# Redesigning an antibody Fv against an ABM domain-containing protein

Our target is an ABM domain-containing protein: MIFIAVKFTVRPERSEEWLSLVDDFTQATRQEPGNVFFEWSRSVETPHQFVLLEAFASSAAGEAHVGSEHFKTAMAWMPEVIAETPEIINVEVPGEGWSQMAELTPA

Our starting binder is an antibody Fv: VH: EVQLQQSGAELVKPGASVKLSCTASGFSISFGDVHWVKQRPEQGLEWIGRIFAYKNLVKYDPKFQGKATITADTSSNTAYLQLSSLTSEDTAVYYCARLTNFQYWGQGTTLTVSS VL: DIVLTQSQKFMSTSVGDRVSVTCKASQNVDNYVAWYQQKPGQSPKALIYSATKRASGVPDRFTGSGSGTDFTLTISNVQSEDLAEYFCQQEYDSTRTFGGGTKLEIK

Folding the sequences together gives this model.
């Protein structure tokens, strides 16, 4: 499994539009056969920053993602909206997705 | 190179509507903002609004809400500013601009509202 | 709306002098301030973006400084062609706003 975390710092004046802007990219990515998950979060501590957590089943699945039309479209519009080049961690990990955290069970 | 070519001067009567155009070259308006700015004679600059045509996202300054309508035709790479119910207060030079990184302005369109 | 105040509407100087144009924001705008020059009968021209960065083709005698709420455009070694009106603008908020302008006269 290829696990990827990306920090997107968005221009302050575009920050409220970010989740709407990425929705088509997000939905199209989730329909890729090799996508395991693709999830957005807002940073609590860093204003206008969004964290993307994503995973692909294999390197070939990752290559299919970056070759897709929805990826090319995202690369075309994102430069107008981001405040800086996103930071990324891209690693291969064992496993097939999220597992249960054994130390915590709701009451 | 980026260029913004605006339509020619307009002389119109009060109560009419007018549609100003701004044709871009050197970038696609599908993936880049186009802004509209008003300047009255001997006055400062007023931001009207902008369009990001990718998702048809339009934002207006509240004082132009209902006065201005910003649209785009991506097939002609052209943005439009429509002004309705014209009064003498609408007499101004209108600029389109690409304000992301603040590099490019159109030449301006003079609108005169006179009876 | 974020109000930008240029407290001096008119300034007079001489060739070779150093002049500073000020701009005060009604709230924190980080470094999201730009400066424009507008010569008589012309469209505005970008001078400074991100508070301190010169736009392409702008002479070194134009410098921007400040952050937060207080911003300054400094023109060193003023030239006769610097006869213009100077505006600040913020892009921190989605509703962009301009300062009222400062007209610079050259004696």
């Amino acid at each position: 499994m290829i696990f990827i975390a990306v920090k997107f710092t968005v221009r302050p004046e575009r920050s409220e539009e970010w989740l709407s802007l990425v929705d088509d990219f997000t939905q199209a990515t989730r329909q890729e056969p090799g996508n395991v998950f693709f999830e957005w979060s807002r940073s609590v501590e860093t204003p206008h920053q969004f964290v993307l957590l994503e995973a692909f089943a294999s390197s070939a699945a990752g290559e299919a993602h970056v070759g897709s039309e929805h990826f090319k479209t995202a690369m075309a519009w994102m430069p107008e909206v981001i405040a800086e080049t996103p930071e990324i961690i891209n690693v291969e990990v064992p496993g097939e997705g999220w597992s249960q955290m054994a130390e915590l069970t709701p009451a | 190179e980026v260029q913004l070519q605006q339509s020619g001067a307009e002389l119109v009567k009060p109560g009419a509507s007018v549609k100003l155009s701004c044709t871009a070259s050197g970038f696609s308006i599908s993936f880049g903002d186009v802004h509209w700015v008003k300047q009255r004679p001997e006055q400062g600059l007023e931001w009207i609004g902008r369009i990001f045509a990718y998702k048809n996202l339009v934002k207006y300054d509240p004082k132009f809400q209902g006065k201005a309508t910003i649209t785009a035709d991506t097939s002609s790479n052209t943005a439009y500013l429509q002004l309705s119910s014209l009064t003498s207060e609408d007499t101004a030079v209108y600029y389109c601009a690409r304000l992301t990184n603040f590099q490019y302005w159109g030449q301006g369109t003079t609108l005169t509202v006179s009876s | 709306d974020i109000v930008l105040t240029q407290s001096q509407k008119f300034m007079s100087t001489s060739v070779g002098d150093r002049v500073s144009v000020t701009c005060k924001a009604s709230q924190n705008v980080d470094n999201y301030v730009a400066w424009y020059q507008q010569k008589p009968g012309q469209s505005p021209k970008a001078l400074i973006y991100s508070a301190t960065k010169r736009a392409s083709g702008v002479p070194d005698r134009f410098t921007g400084s400040g952050s937060g709420t207080d911003f300054t455009l400094t023109i060193s070694n003023v030239q006769s062609e610097d006869l213009a009106e100077y505006f600040c603008q913020q892009e921190y908020d989605s509703t962009r706003t301009f300062g009222g302008g400062t007209k610079l006269e050259i004696k």

Numbering runs sequentially along each chain, not by an antibody scheme. All structures here are modeled, so take every effect on binding as a prediction.

The site is mostly helical. Heavy-chain Phe31, Phe52 and Tyr54 gather around target Trp77, the latter two also touching Leu21. Around them lie salt bridges: heavy-chain Asp33, Arg50, Lys55 and Arg98 pair with target Arg14, Glu17, Asp24 and Glu80, respectively, and light-chain Glu91 and Arg96 with target Arg11 and Glu13.

Each round mutates the best design so far, which we call the parent.

## Round 1: heavy-chain Asp33Glu and Phe52Ile, light-chain Glu91Asp

Against the parent, this trio likely loses heavily on binding. Both acidic residues keep their charge but change their reach toward target Arg14 and Arg11. Heavy-chain position 52 gives up a ring touching target Arg14, Leu21, Trp77, Glu80 and Val81. The variant cannot be placed reliably, and we cannot single out a cause.

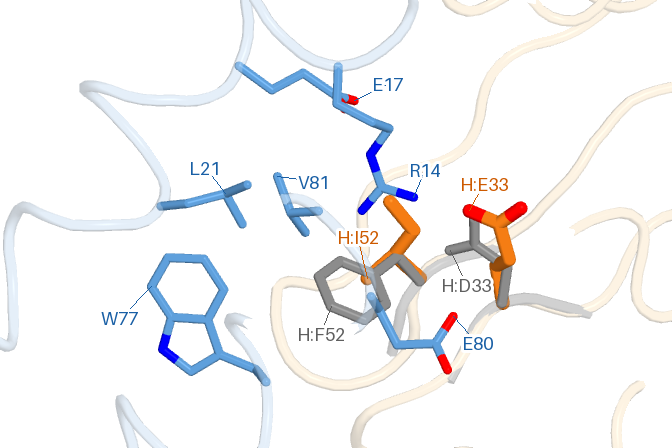
Heavy-chain Phe52Ile and Asp33Glu are overlaid on the parent's pose near target Arg14, Trp77 and Glu80, with old side chains gray, new ones orange and target residues blue. In every panel, a dashed line is a polar contact in that particular model; the text counts only contacts that most of the models share.

## Round 2: heavy-chain Asp33Tyr and Tyr54Ile, light-chain Asp93Ser

Carrying these mutations, the binder is predicted to be severely impaired. No dependable complex emerges. The heavy chain loses both the charge paired with target Arg14 and the tyrosine hydrogen-bonded to target Trp77, and either could matter. Light-chain Asp93 only grazes the target in the parent.

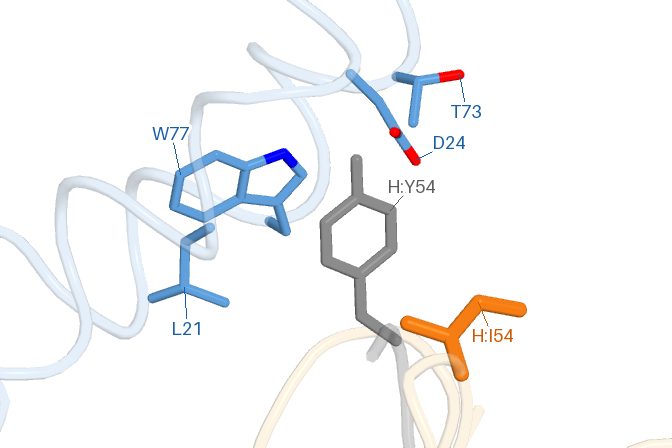
Heavy-chain Tyr54Ile is overlaid on the parent's pose beside target Leu21, Thr73 and Trp77.

## Round 3: heavy-chain Lys55Leu and Leu57Lys, light-chain Tyr92Asn

Versus the parent, this combination is expected to bind far worse. Its placement is uncertain, but leucine cannot keep the salt bridge to target Asp24. The other two mutations put polar side chains where the parent rests against target Leu21 and Pro12.

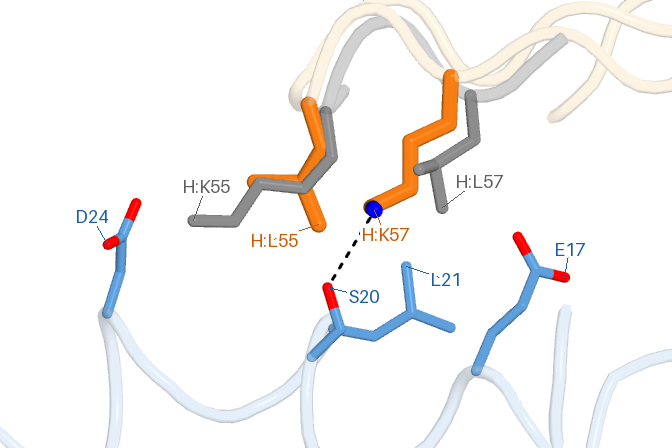
Heavy-chain Leu57Lys and Lys55Leu appear with target Glu17, Leu21 and Asp24.

## Round 4: heavy-chain Asp33Gly

The Asp33Gly variant is predicted to bind much more weakly than the parent. This single mutation leaves no convincing binding mode. The aspartate's salt bridge to target Arg14 seems to be worth more than any repulsion from nearby target Glu80.

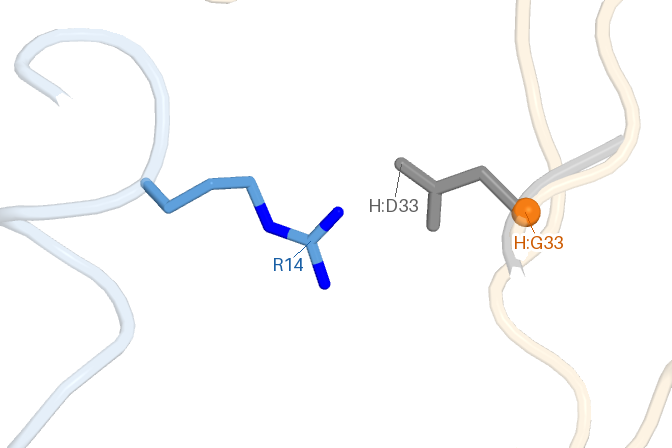
Heavy-chain Asp33Gly is overlaid on the parent's pose beside target Arg14.

## Round 5: light-chain Tyr32Asp

Against the parent, Tyr32Asp likely loses by a wide margin. The tyrosine lies against target Pro12, and aromatic rings generally suit proline's nonpolar ring. A small charged group probably cannot do that job, though we have no trustworthy new contacts to inspect.

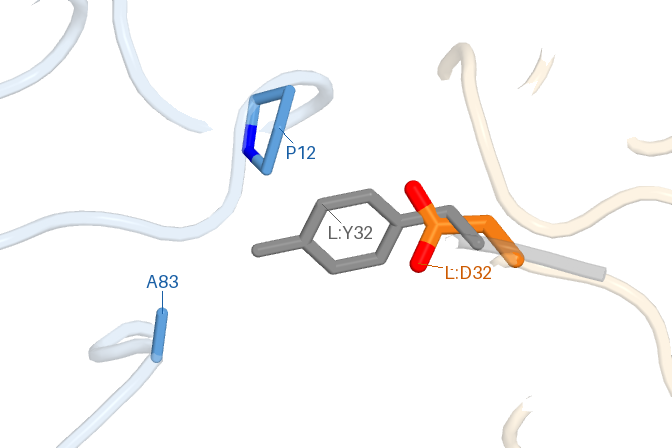
Light-chain Tyr32Asp appears with target Pro12 and Ala83.

## Round 6: light-chain Asp93Ser

Carrying Asp93Ser, the binder is essentially unchanged in predicted binding, so we keep the parent. Either side chain only brushes target Glu13. This points to the heavy-chain mutations as the trouble in round 2.

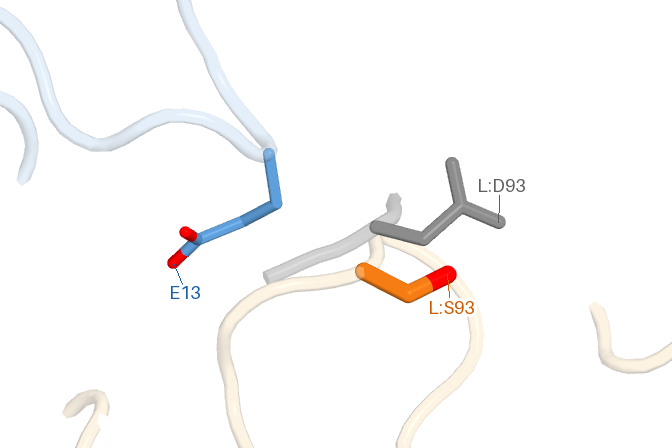
Light-chain Asp93Ser appears with target Glu13.

## Round 7: light-chain Tyr92Ile

Versus the parent, Tyr92Ile is computed to bind about equally well. Isoleucine still covers target Pro12, and its backbone gains a hydrogen bond to that of target Glu13. Meanwhile, light-chain Glu91 loses its salt bridge to target Arg11. These changes may cancel, and the parent stays.

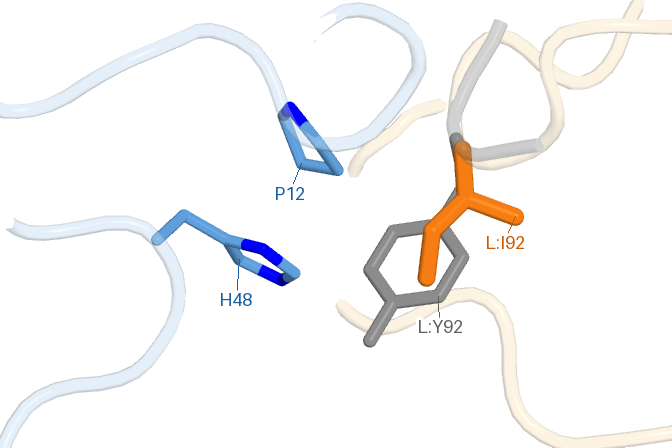
Light-chain Tyr92Ile appears with target Pro12 and His48.

## Round 8: heavy-chain Arg50Pro and Thr100Ala, light-chain Arg96Glu

This variant is predicted to show far weaker binding than the parent. It removes the arginines paired with target Glu17 and Glu13, turning the latter's partner into an acid, and drops the threonine hydrogen-bonded to target Glu80. Poorer charge matching is plausible, but there is no reliable geometry to confirm it.

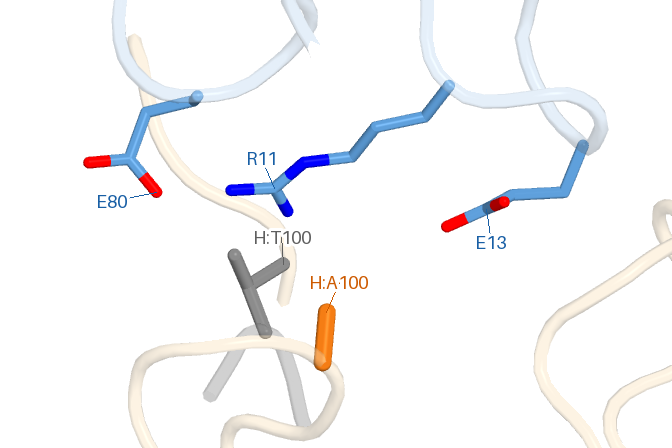
Heavy-chain Thr100Ala appears with target Arg11, Glu13 and Glu80.

## Round 9: heavy-chain Asp33Tyr and Thr100Leu, light-chain Asp93Glu

Against the parent, this set likely loses badly on binding. Bulkier, uncharged residues replace the heavy-chain partners of target Arg14 and Glu80, and no clear docking results. Round 4 suggests that losing heavy-chain Asp33 could be enough, although the others may contribute.

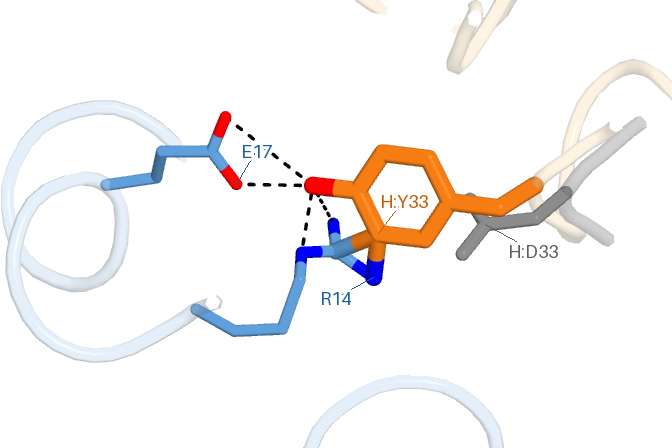
Heavy-chain Asp33Tyr appears with target Arg14 and Glu17.

## Round 10: heavy-chain Phe31Tyr, light-chain Glu91Asp and Ser94Ala

Carrying these three, the binder improves in predicted binding and becomes our new parent. Heavy-chain Tyr31 keeps the contacts with target Ala76 and Trp77. Light-chain Asp91 keeps the bridge to target Arg11 but sits near the like-charged target Glu13, which light-chain Ala94 touches less than serine does.

Elsewhere in the heavy chain, Thr100 now meets target Arg11, while Tyr54 loses contact with target Leu21, and Leu57 with target Glu17. These shifts do not clearly explain the gain, and no single mutation earns the credit.

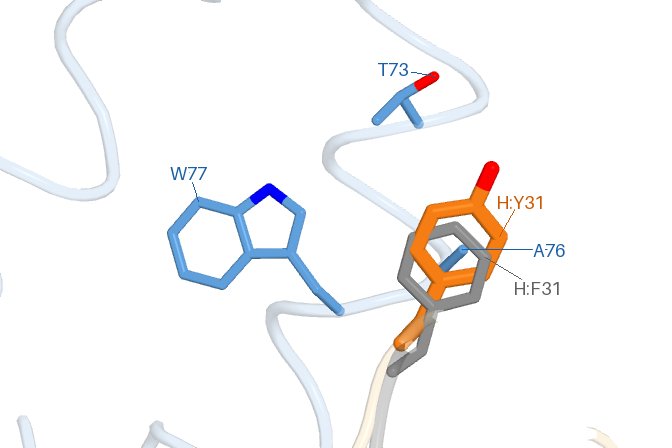
Heavy-chain Phe31Tyr appears with target Thr73, Ala76 and Trp77.

## Round 11: heavy-chain Asp33Phe

Versus the new parent, Asp33Phe is predicted to bind far worse. The aspartate pairs with target Arg14 and now also makes a backbone hydrogen bond with target Glu80. Phenylalanine yields no credible complex, suggesting that bulk cannot replace the charge.

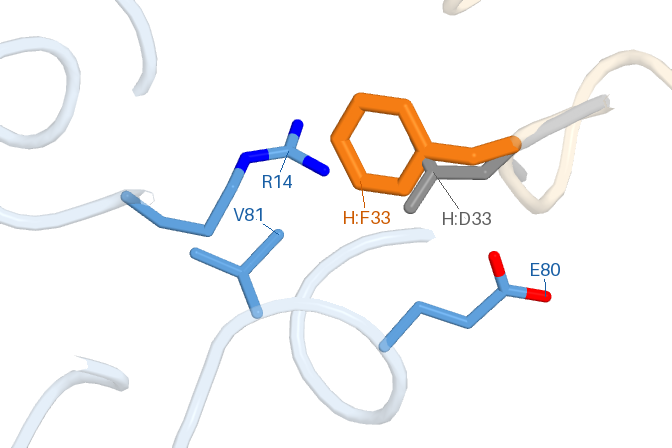
Heavy-chain Asp33Phe is overlaid on the parent's pose near target Arg14, Glu80 and Val81.

## Round 12: heavy-chain Leu57Arg and Thr100Asn, light-chain Asp93Tyr

This variant is expected to bind on par with the parent, and we leave it behind. Heavy-chain Arg57 still touches target Leu21, adding a salt bridge to target Glu17 and a hydrogen bond to target Ser20. Heavy-chain Asn100 stays against target Arg11, and light-chain Tyr93 remains peripheral. The new polar contacts may only repay the cost of shedding water.

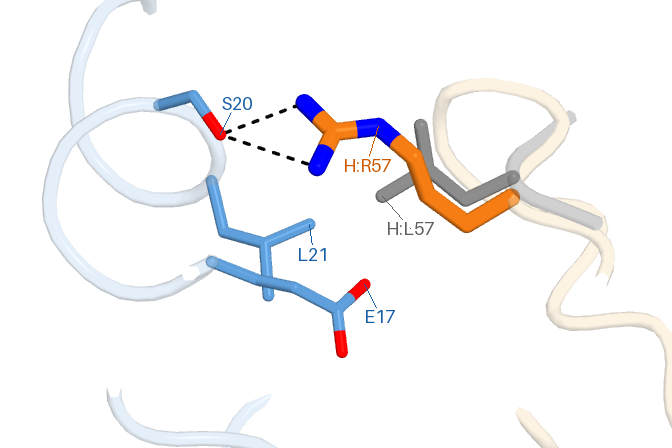
Heavy-chain Leu57Arg appears with target Glu17, Ser20 and Leu21.

## Round 13: heavy-chain Asp33Pro

Against the parent, Asp33Pro likely suffers a large loss in binding. Once more, target Arg14 loses its partner and the placement becomes uncertain. Proline may also distort the loop, but the missing charge is what it shares with glycine and phenylalanine.

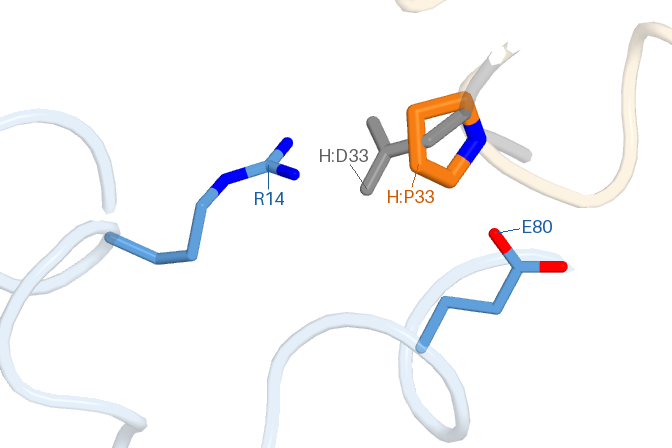
Heavy-chain Asp33Pro is overlaid on the parent's pose near target Arg14 and Glu80.

## Round 14: heavy-chain Lys55His

Carrying Lys55His, the binder is expected to be greatly impaired. Histidine keeps contact with target Leu21, hydrogen-bonds to its backbone and reaches target Trp77. However, this shorter, mostly neutral side chain loses the salt bridge to target Asp24, and heavy-chain Tyr54 loses its hydrogen bond to target Trp77. Those losses apparently dominate.

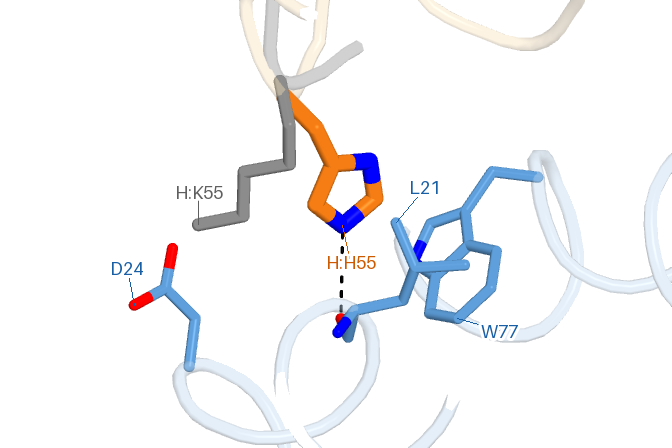
Heavy-chain Lys55His appears with target Leu21, Asp24 and Trp77.

## Round 15: heavy-chain Gly32Lys

Versus the parent, Gly32Lys is predicted to bind better, and we carry it forward. Glycine scarcely reaches target Glu80, whereas lysine lies against it. Heavy-chain Asp33 and Phe52 also gain packing there, while target Leu21 trades contact with heavy-chain Lys55 for Tyr54. A closer fit around target Glu80 probably helps. The positive charge may too, although no new salt bridge appears.

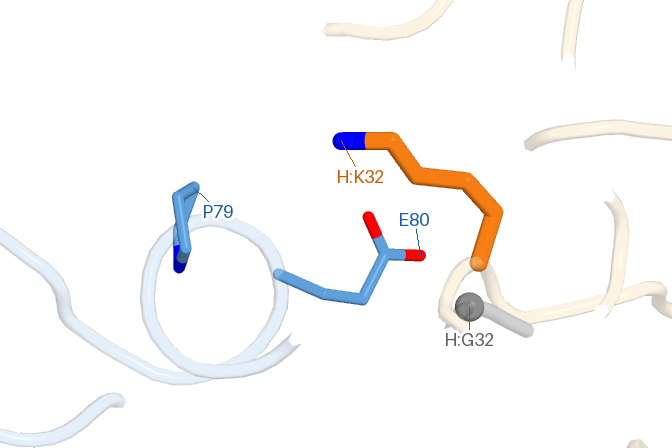
Heavy-chain Gly32Lys appears with target Pro79 and Glu80.

## Round 16: heavy-chain Asp33Asn, Lys55Arg and Arg98Pro

This variant is expected to bind far more weakly than the parent. Arginine could still pair with target Asp24, but the other two mutations remove the charges bridging to target Arg14 and Glu80. Those are our likelier suspects, though the mutations come together and the bound arrangement is unresolved.

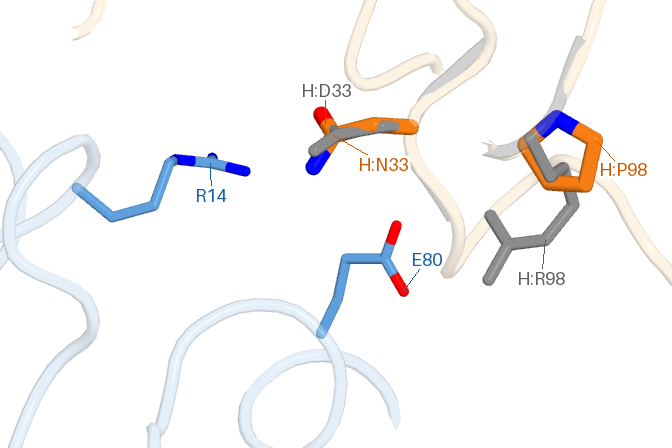
Heavy-chain Asp33Asn and Arg98Pro are overlaid on the parent's pose near target Arg14 and Glu80.

## The resulting design

Our best design combines heavy-chain Phe31Tyr and Gly32Lys with light-chain Glu91Asp and Ser94Ala: VH: EVQLQQSGAELVKPGASVKLSCTASGFSISYKDVHWVKQRPEQGLEWIGRIFAYKNLVKYDPKFQGKATITADTSSNTAYLQLSSLTSEDTAVYYCARLTNFQYWGQGTTLTVSS VL: DIVLTQSQKFMSTSVGDRVSVTCKASQNVDNYVAWYQQKPGQSPKALIYSATKRASGVPDRFTGSGSGTDFTLTISNVQSEDLAEYFCQQDYDATRTFGGGTKLEIK

It is predicted to bind far better than the start, with a confidently modeled interface. Here target Arg11 meets heavy-chain Thr100 and Asn101 and no longer forms a salt bridge with light-chain Asp91.

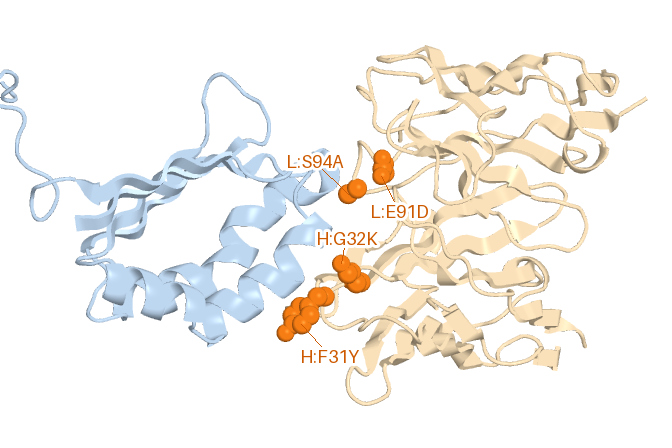
The whole complex shows the target in pale blue, the binder in pale orange and the mutated side chains as orange spheres.

## What this target wants

The predictions favor an aromatic center ringed by matching charges. On the heavy chain, that means rings at 31, 52 and 54 around target Trp77, although none is tested alone. Single mutations give firmer support to heavy-chain Asp33 facing target Arg14, Lys55 facing target Asp24, and Lys32 against target Glu80. They also support light-chain Tyr32 on target Pro12.

With less certainty, the predictions favor keeping the arginines at heavy-chain 50 and 98 and light-chain 96 opposite the target's glutamates. There is room to vary light-chain 93, and light-chain 92 accepts isoleucine as well as tyrosine.

The predictions argue against replacing heavy-chain Asp33, putting an acid at light-chain 32, or trading the salt bridge with target Asp24 for extra packing.